# Editing a nanobody against a Streptomyces RelE/ParE toxin

The target is a type II toxin-antitoxin system RelE/ParE family toxin from Streptomyces.

Target sequence: MSRRRLQYAPPADQARDAMETALRTRFDAGMRRLADDPYGHGSAAIDKDRERREATVAGVVIRYYVSESVLTVTVVRIVYF

Starting nanobody, numbered sequentially along the chain: QVQLVESGGGLVQPGGSLRLSCAASGFSLSSSNVVSMGWFRQAPGQGLEAVAAIAGVTGATYYADSVKGRFTISRDNSKNTLYLQMNSLRAEDTAVYYCAAAIIDEDDDDKLYLYWGQGTLVTVSS

All structures and outcomes here are computed predictions rather than measurements, and real binding may differ.

## CDR1 and CDR3 beside the target's charged residues

The first mutant carries S32D and V35Q, both in CDR1, and ranks far lower than the starting design, which remains the incumbent. Binder Ser32 hydrogen-bonds to target Asp47 and makes a backbone hydrogen bond with target Arg63, while binder Val35 rests on target Val79. The mutant has no reliable placement, so its contacts are unknown. A carboxylate beside target Asp47 may be repelled, and glutamine may suit a hydrophobic contact poorly.

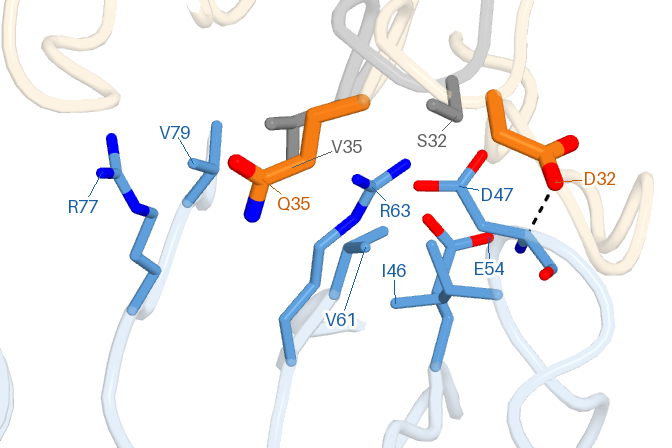
S32D and V35Q near target Asp47, Arg63 and Val79, with old side chains in gray, new ones in orange and target residues in blue. Only one of the repeated predictions is pictured each time, with dashes for its possible hydrogen bonds; only those that persist from model to model count as bonds in the text.

With A102L and D110E in CDR3, the modelled interaction gets weaker, and neither edit is kept. In the incumbent, binder Ala102 grazes target Val79 and Phe81, and binder Asp110 has a backbone hydrogen bond with target Arg77. Leucine may be too bulky here, but the new complex is too uncertain to tell.

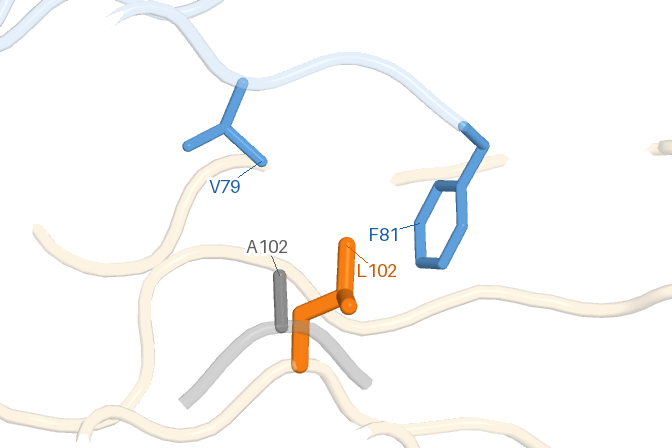
A102L beside target Val79 and Phe81.

## Around target Glu54, Val61 and Phe81

Pairing G38I in CDR1 with T58L in CDR2 is expected to reduce affinity sharply, so the incumbent stays. Binder Gly38 lies at the edge of target Phe81, and binder Thr58 meets target Glu54 through packing and a backbone hydrogen bond. No dependable arrangement emerges for the mutant. Isoleucine may crowd the space glycine leaves, and leucine may fit less well than a small polar residue beside an acid.

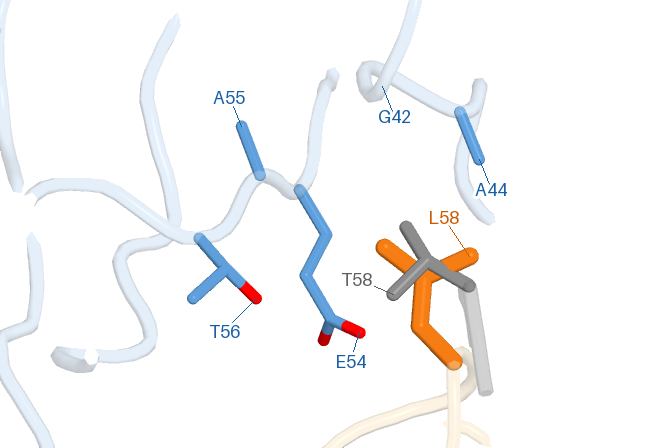
T58L with target Glu54, Ala55 and Thr56.

Next come A55N and Y62L in CDR2. The modelled interface deteriorates severely, and both are dropped. Binder Ala55 sits against target Val61, whereas binder Tyr62 has no consistent partner. A larger, polar amide could be awkward against valine, though the mutant's position is unresolved and the edits cannot be separated.

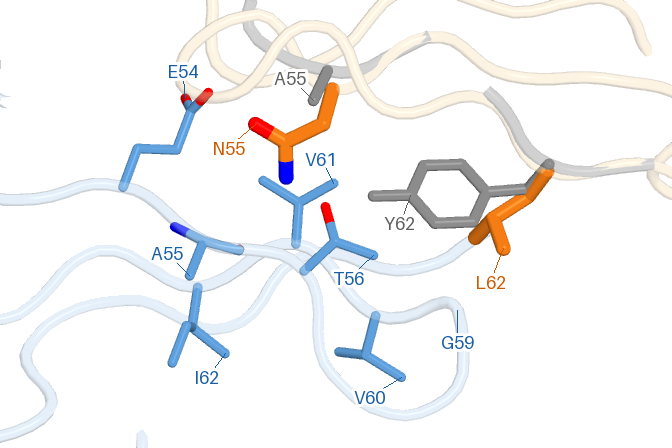
A55N and Y62L, laid onto the earlier design's pose, near target Thr56, Gly59 and Val61.

Y62L returns with D110V, and the ranking is essentially unchanged, leaving the incumbent in place. Binder Leu62 gains packing against target Gly59, and binder Val110 keeps the backbone hydrogen bond with target Arg77, which apparently needs no acidic side chain. Leu62 can thus be accommodated, raising the suspicion that A55N troubles the previous mutant.

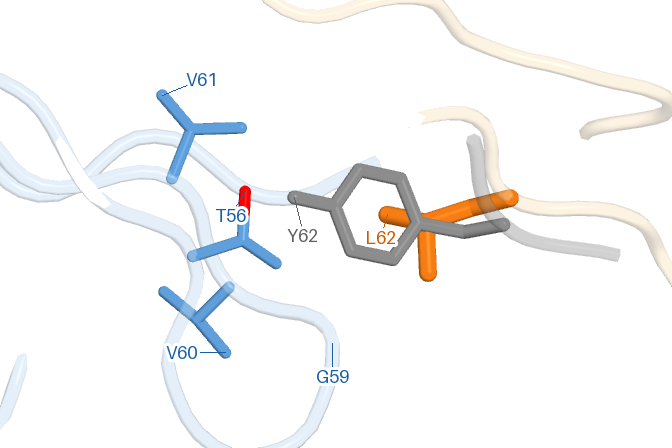
Y62L beside target Thr56, Gly59, Val60 and Val61.

The mutant with G38Y in CDR1 and A100W in CDR3 ranks lower and is set aside. Binder Gly38 only brushes target Phe81, and binder Ala100 makes no steady contact. The prediction cannot place the mutant with confidence; large aromatic rings may overfill this region.

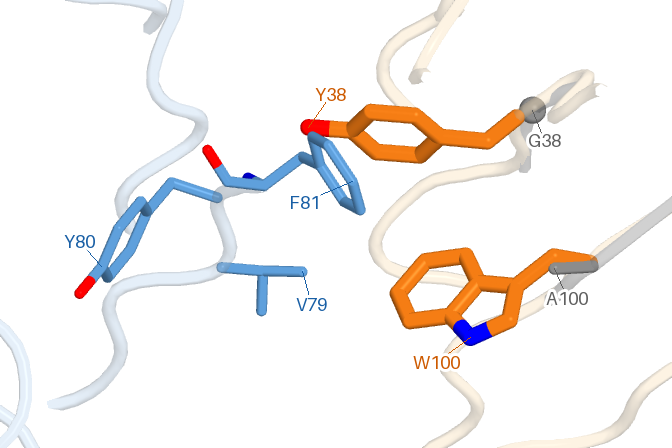
G38Y and A100W near target Val79, Tyr80 and Phe81.

V57L in CDR2 and D109L in CDR3 are together expected to reduce affinity, and are not retained. Binder Val57 packs against target Glu54 and shares a backbone hydrogen bond with it, while binder Asp109 has such a bond with target Arg77. The mutant's geometry is uncertain. Altered branching at position 57 or lost charge near the arginine could be responsible.

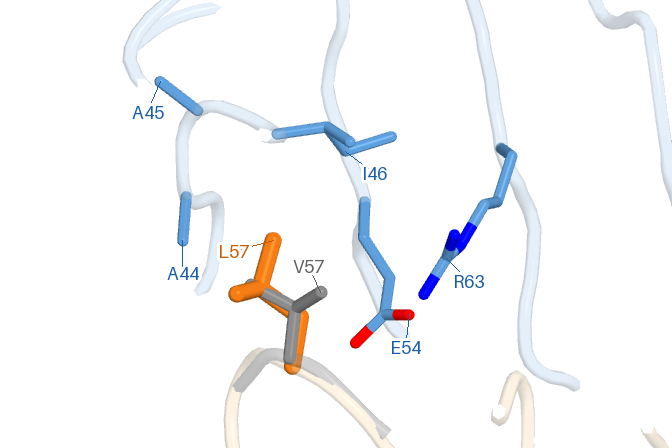
V57L among target Ile46, Glu54 and Arg63.

## The binder loops along target Gly59 to Phe81

With Y62N in CDR2 and L114F in CDR3, the modelled interface improves, and this mutant becomes the incumbent. Binder Asn62 settles against target Gly59, where tyrosine has no stable contact. Binder Phe114 packs against target Val79 and Phe81, whereas leucine only skims Phe81. An aromatic ring plausibly covers this hydrophobic patch more fully, although either edit could supply the gain.

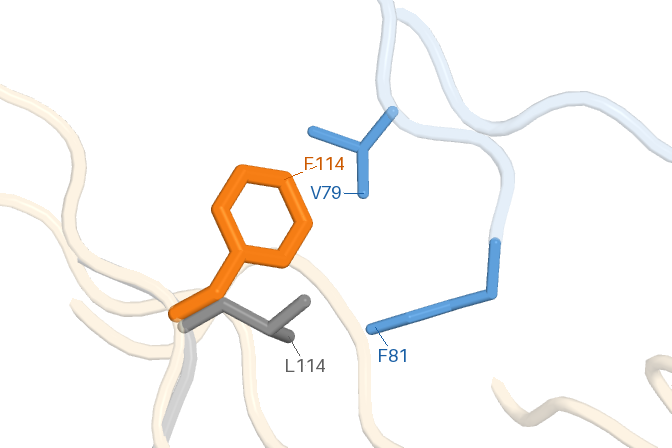
L114F beside target Val79 and Phe81.

Adding G56K in CDR2 and A102P in CDR3 makes the modelled interaction weaker, so both are discarded. Binder Gly56 lightly touches target Glu54; lysine grazes target Glu54 and Arg63 without forming a salt bridge. Binder Pro102 keeps the packing on target Val79 and Phe81 that Ala102 now makes. Elsewhere, binder Asn62 loses target Gly59, and binder Asp109 loses its backbone bond with target Arg77. Removing a glycine and adding a proline both restrict the backbone, which may shift the loops.

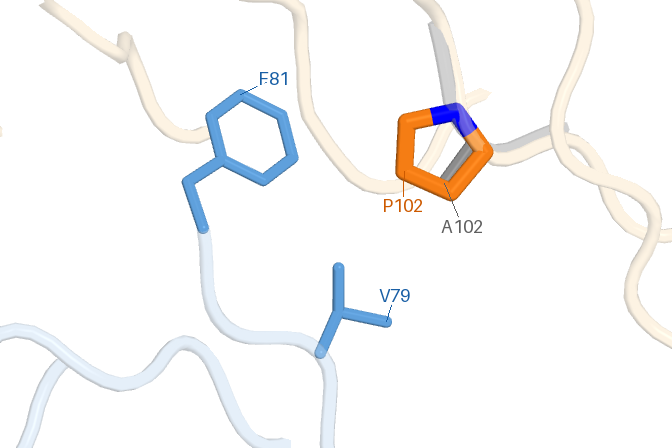
A102P with target Val79 and Phe81.

V35I in CDR1 with D110L in CDR3 ranks lower, and the incumbent holds. Binder Val35 packs against target Arg63 and Val79, and isoleucine extends this to target Val61 and Arg77. Binder Leu110 makes a backbone hydrogen bond with target Arg77, which Asp110 now scarcely reaches, but binder Asp109 loses its own. The added contacts bring no net benefit and do not clearly explain the result.

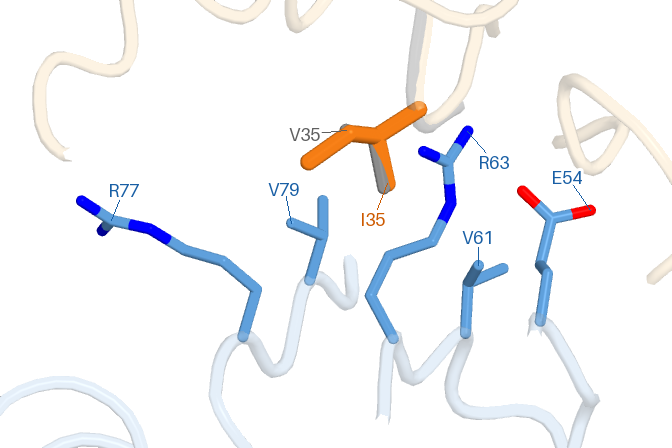
V35I among target Val61, Arg63, Arg77 and Val79.

The CDR2 edits A55R and N62L are expected to reduce affinity greatly and go no further. They replace binder Ala55, against target Val61, and binder Asn62, against target Gly59, and leave no trustworthy model of the complex. Both mutants that enlarge position 55 fare very poorly, suggesting limited room there, though neither changes it alone.

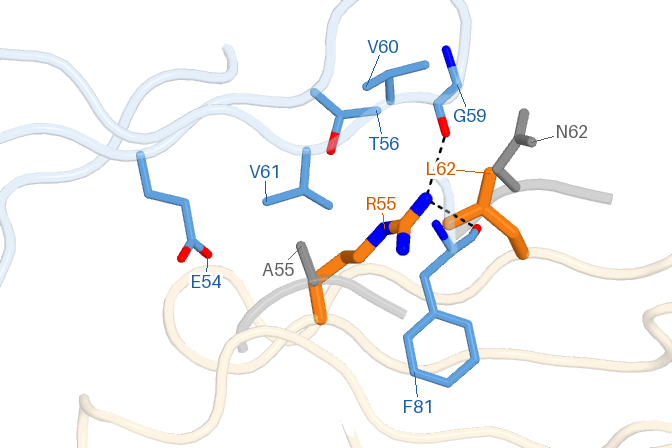
A55R and N62L near target Glu54, Gly59 and Val61.

## CDR1 and CDR2 facing target Ile46, Thr56 and Phe81

S36A in CDR1 and V57I in CDR2 make the modelled interaction stronger, and both join the incumbent. Binder Ser36 packs against target Phe81, while alanine makes lighter contact with target Val61, Val79 and Phe81. Binder Ile57 preserves valine's packing and backbone bond with target Glu54 and also reaches target Ile46. Unlike the leucine tried earlier, isoleucine keeps valine's branching next to the backbone, so it may add hydrophobic reach without disturbing the loop. Its share of the gain is not isolated.

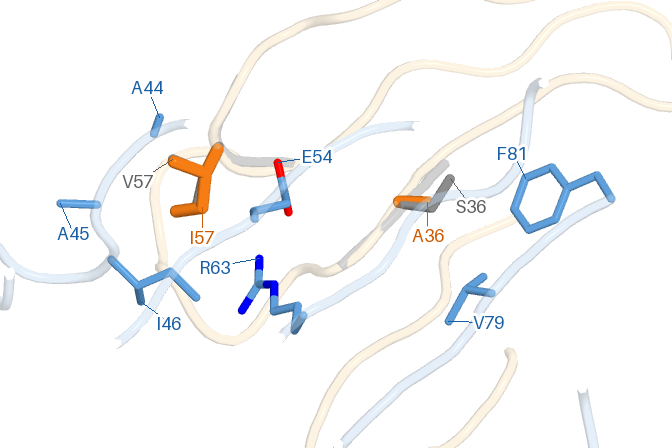
V57I and S36A with target Ile46, Glu54, Val79 and Phe81.

After A53G and A60R in CDR2, the modelled interface deteriorates, and the pair is rejected. Binder Ala53 lies against target Phe81, which glycine hardly touches. Binder Arg60 turns alanine's marginal contact with target Thr56 into packing. That addition may fail to offset the lost methyl group, or may carry its own cost.

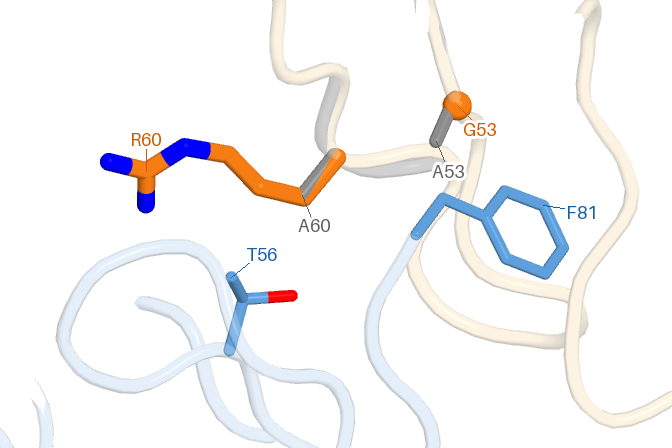
A53G and A60R with target Thr56 and Phe81.

A mutant combining M37I in CDR1 and A60N in CDR2 ranks lower and is not carried forward. Binder residue 37 remains at the fringe of target Phe81, and binder Asn60 lies closer against target Thr56 than alanine does. These contacts leave the decline unexplained.

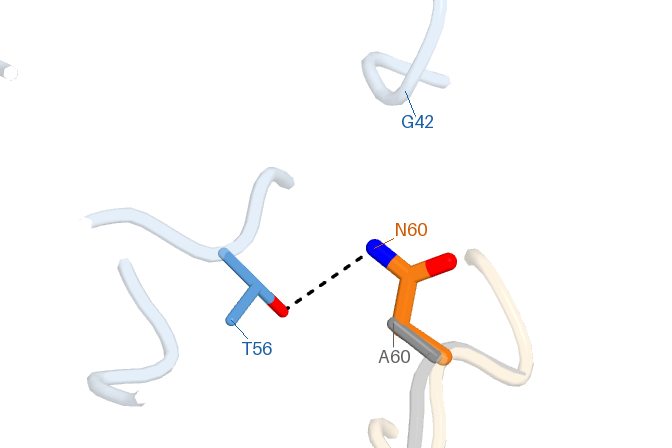
A60N near target Gly42 and Thr56.

For M37P with G38D in CDR1, the modelled interaction gets much weaker, and the incumbent is unchanged. Binder Met37 and Gly38 both just reach target Phe81, and the mutant cannot be positioned reliably. Proline may distort the binder's backbone, while aspartate may bury a charge beside the aromatic ring.

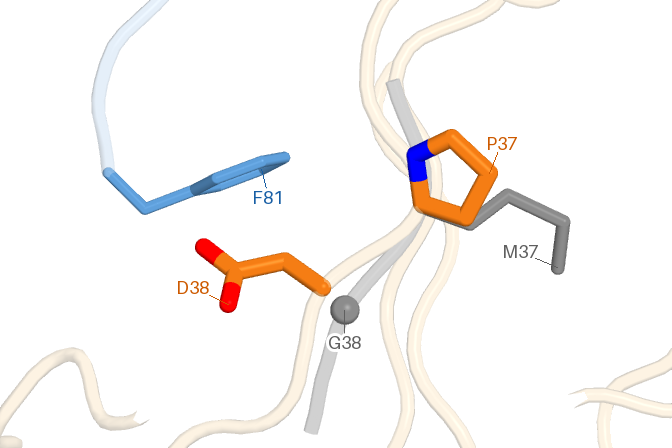
M37P and G38D beside target Phe81.

## CDR3 and CDR2 around target Arg63

The CDR3 edits A100I and I104E are expected to enhance affinity, giving a new incumbent. Binder Ile100 packs against target Phe81, where alanine has no regular contact. Binder Ile104 leans on target Arg77, whereas glutamate forms salt bridges with target Arg52, Arg63 and Arg77. Binder Val35 and Leu112 also gain packing against target Arg77. Charge complementarity and fuller hydrophobic coverage are both plausible contributors.

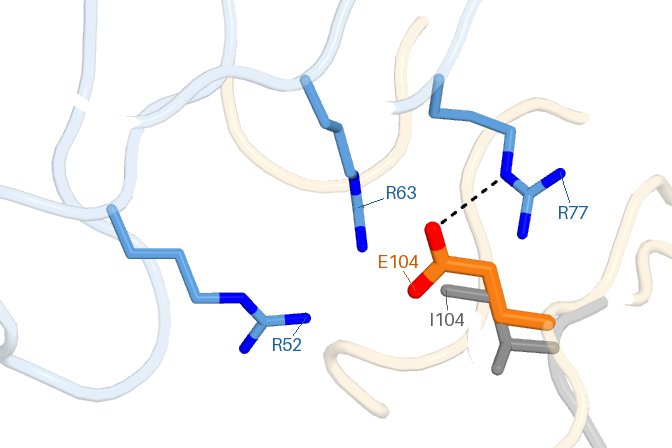
I104E among target Arg52, Arg63 and Arg77.

G56Y with I57N in CDR2 ranks far lower, and neither edit is adopted. Binder Gly56 grazes target Glu54 and Arg63, and tyrosine grazes only Glu54. Binder Asn57 retains isoleucine's contacts with target Ile46 and Glu54 and adds hydrogen bonds to the backbone of target Ala44 and Ala45. The contacts do not account for so large a fall. Stripping water from an amide or losing glycine's flexibility might be costly.

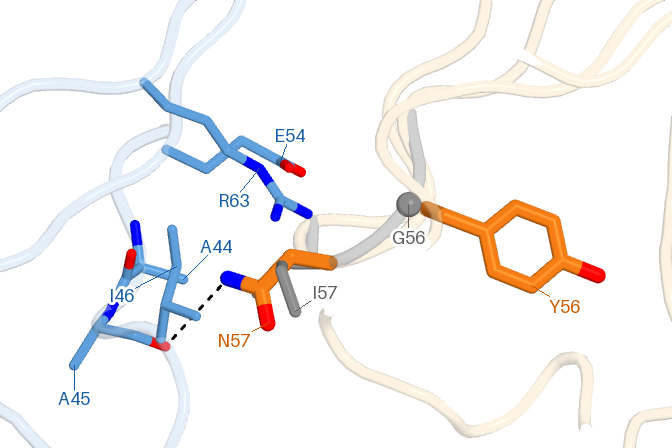
G56Y and I57N near target Ala44, Ala45, Ile46 and Glu54.

## The interface as a whole

The best design carries S36A, V57I, Y62N, A100I, I104E and L114F. It ranks far higher than the start, and its interface is predicted with confidence.

Final sequence: QVQLVESGGGLVQPGGSLRLSCAASGFSLSSSNVVAMGWFRQAPGQGLEAVAAIAGITGATNYADSVKGRFTISRDNSKNTLYLQMNSLRAEDTAVYYCIAAIEDEDDDDKLYFYWGQGTLVTVSS

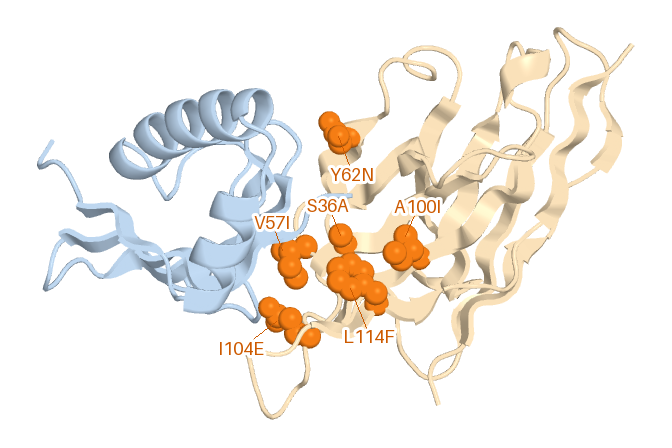
The whole final complex, with the target pale blue, the binder pale orange and side chains that differ from the start as orange spheres.

Because the edits come in pairs, preferences at single positions are inferences. The predictions favor a hydrophobic enclosure for target Phe81, made from small binder residues (Ala36, Ala50 and Ala53) and larger ones (Phe40, Ile100 and Phe114). Nearby, binder Val35 and Leu112 cover target Val79 and Arg77, and compact binder Ala55 fits against target Val61.

They also favor an acid at binder position 104, facing target Arg52, Arg63 and Arg77, and a beta-branched hydrophobic residue at 57 that reaches target Ile46. Binder Asn62 rests on target Gly59, and binder Ser32 offers a neutral hydrogen-bonding partner to target Asp47. Backbone hydrogen bonds link binder Ser32 and Val34 to target Arg63, binder Ile57 and Thr58 to target Glu54, and binder Asp109 to target Arg77.

The predictions disfavor mutants that replace binder Gly38 or Gly56, enlarge binder Ala55, Ala60 or Ala102, introduce proline at 37 or 102, or put an acid beside target Asp47. Extra contacts alone are a poor guide, since several mutants gain them and still rank lower.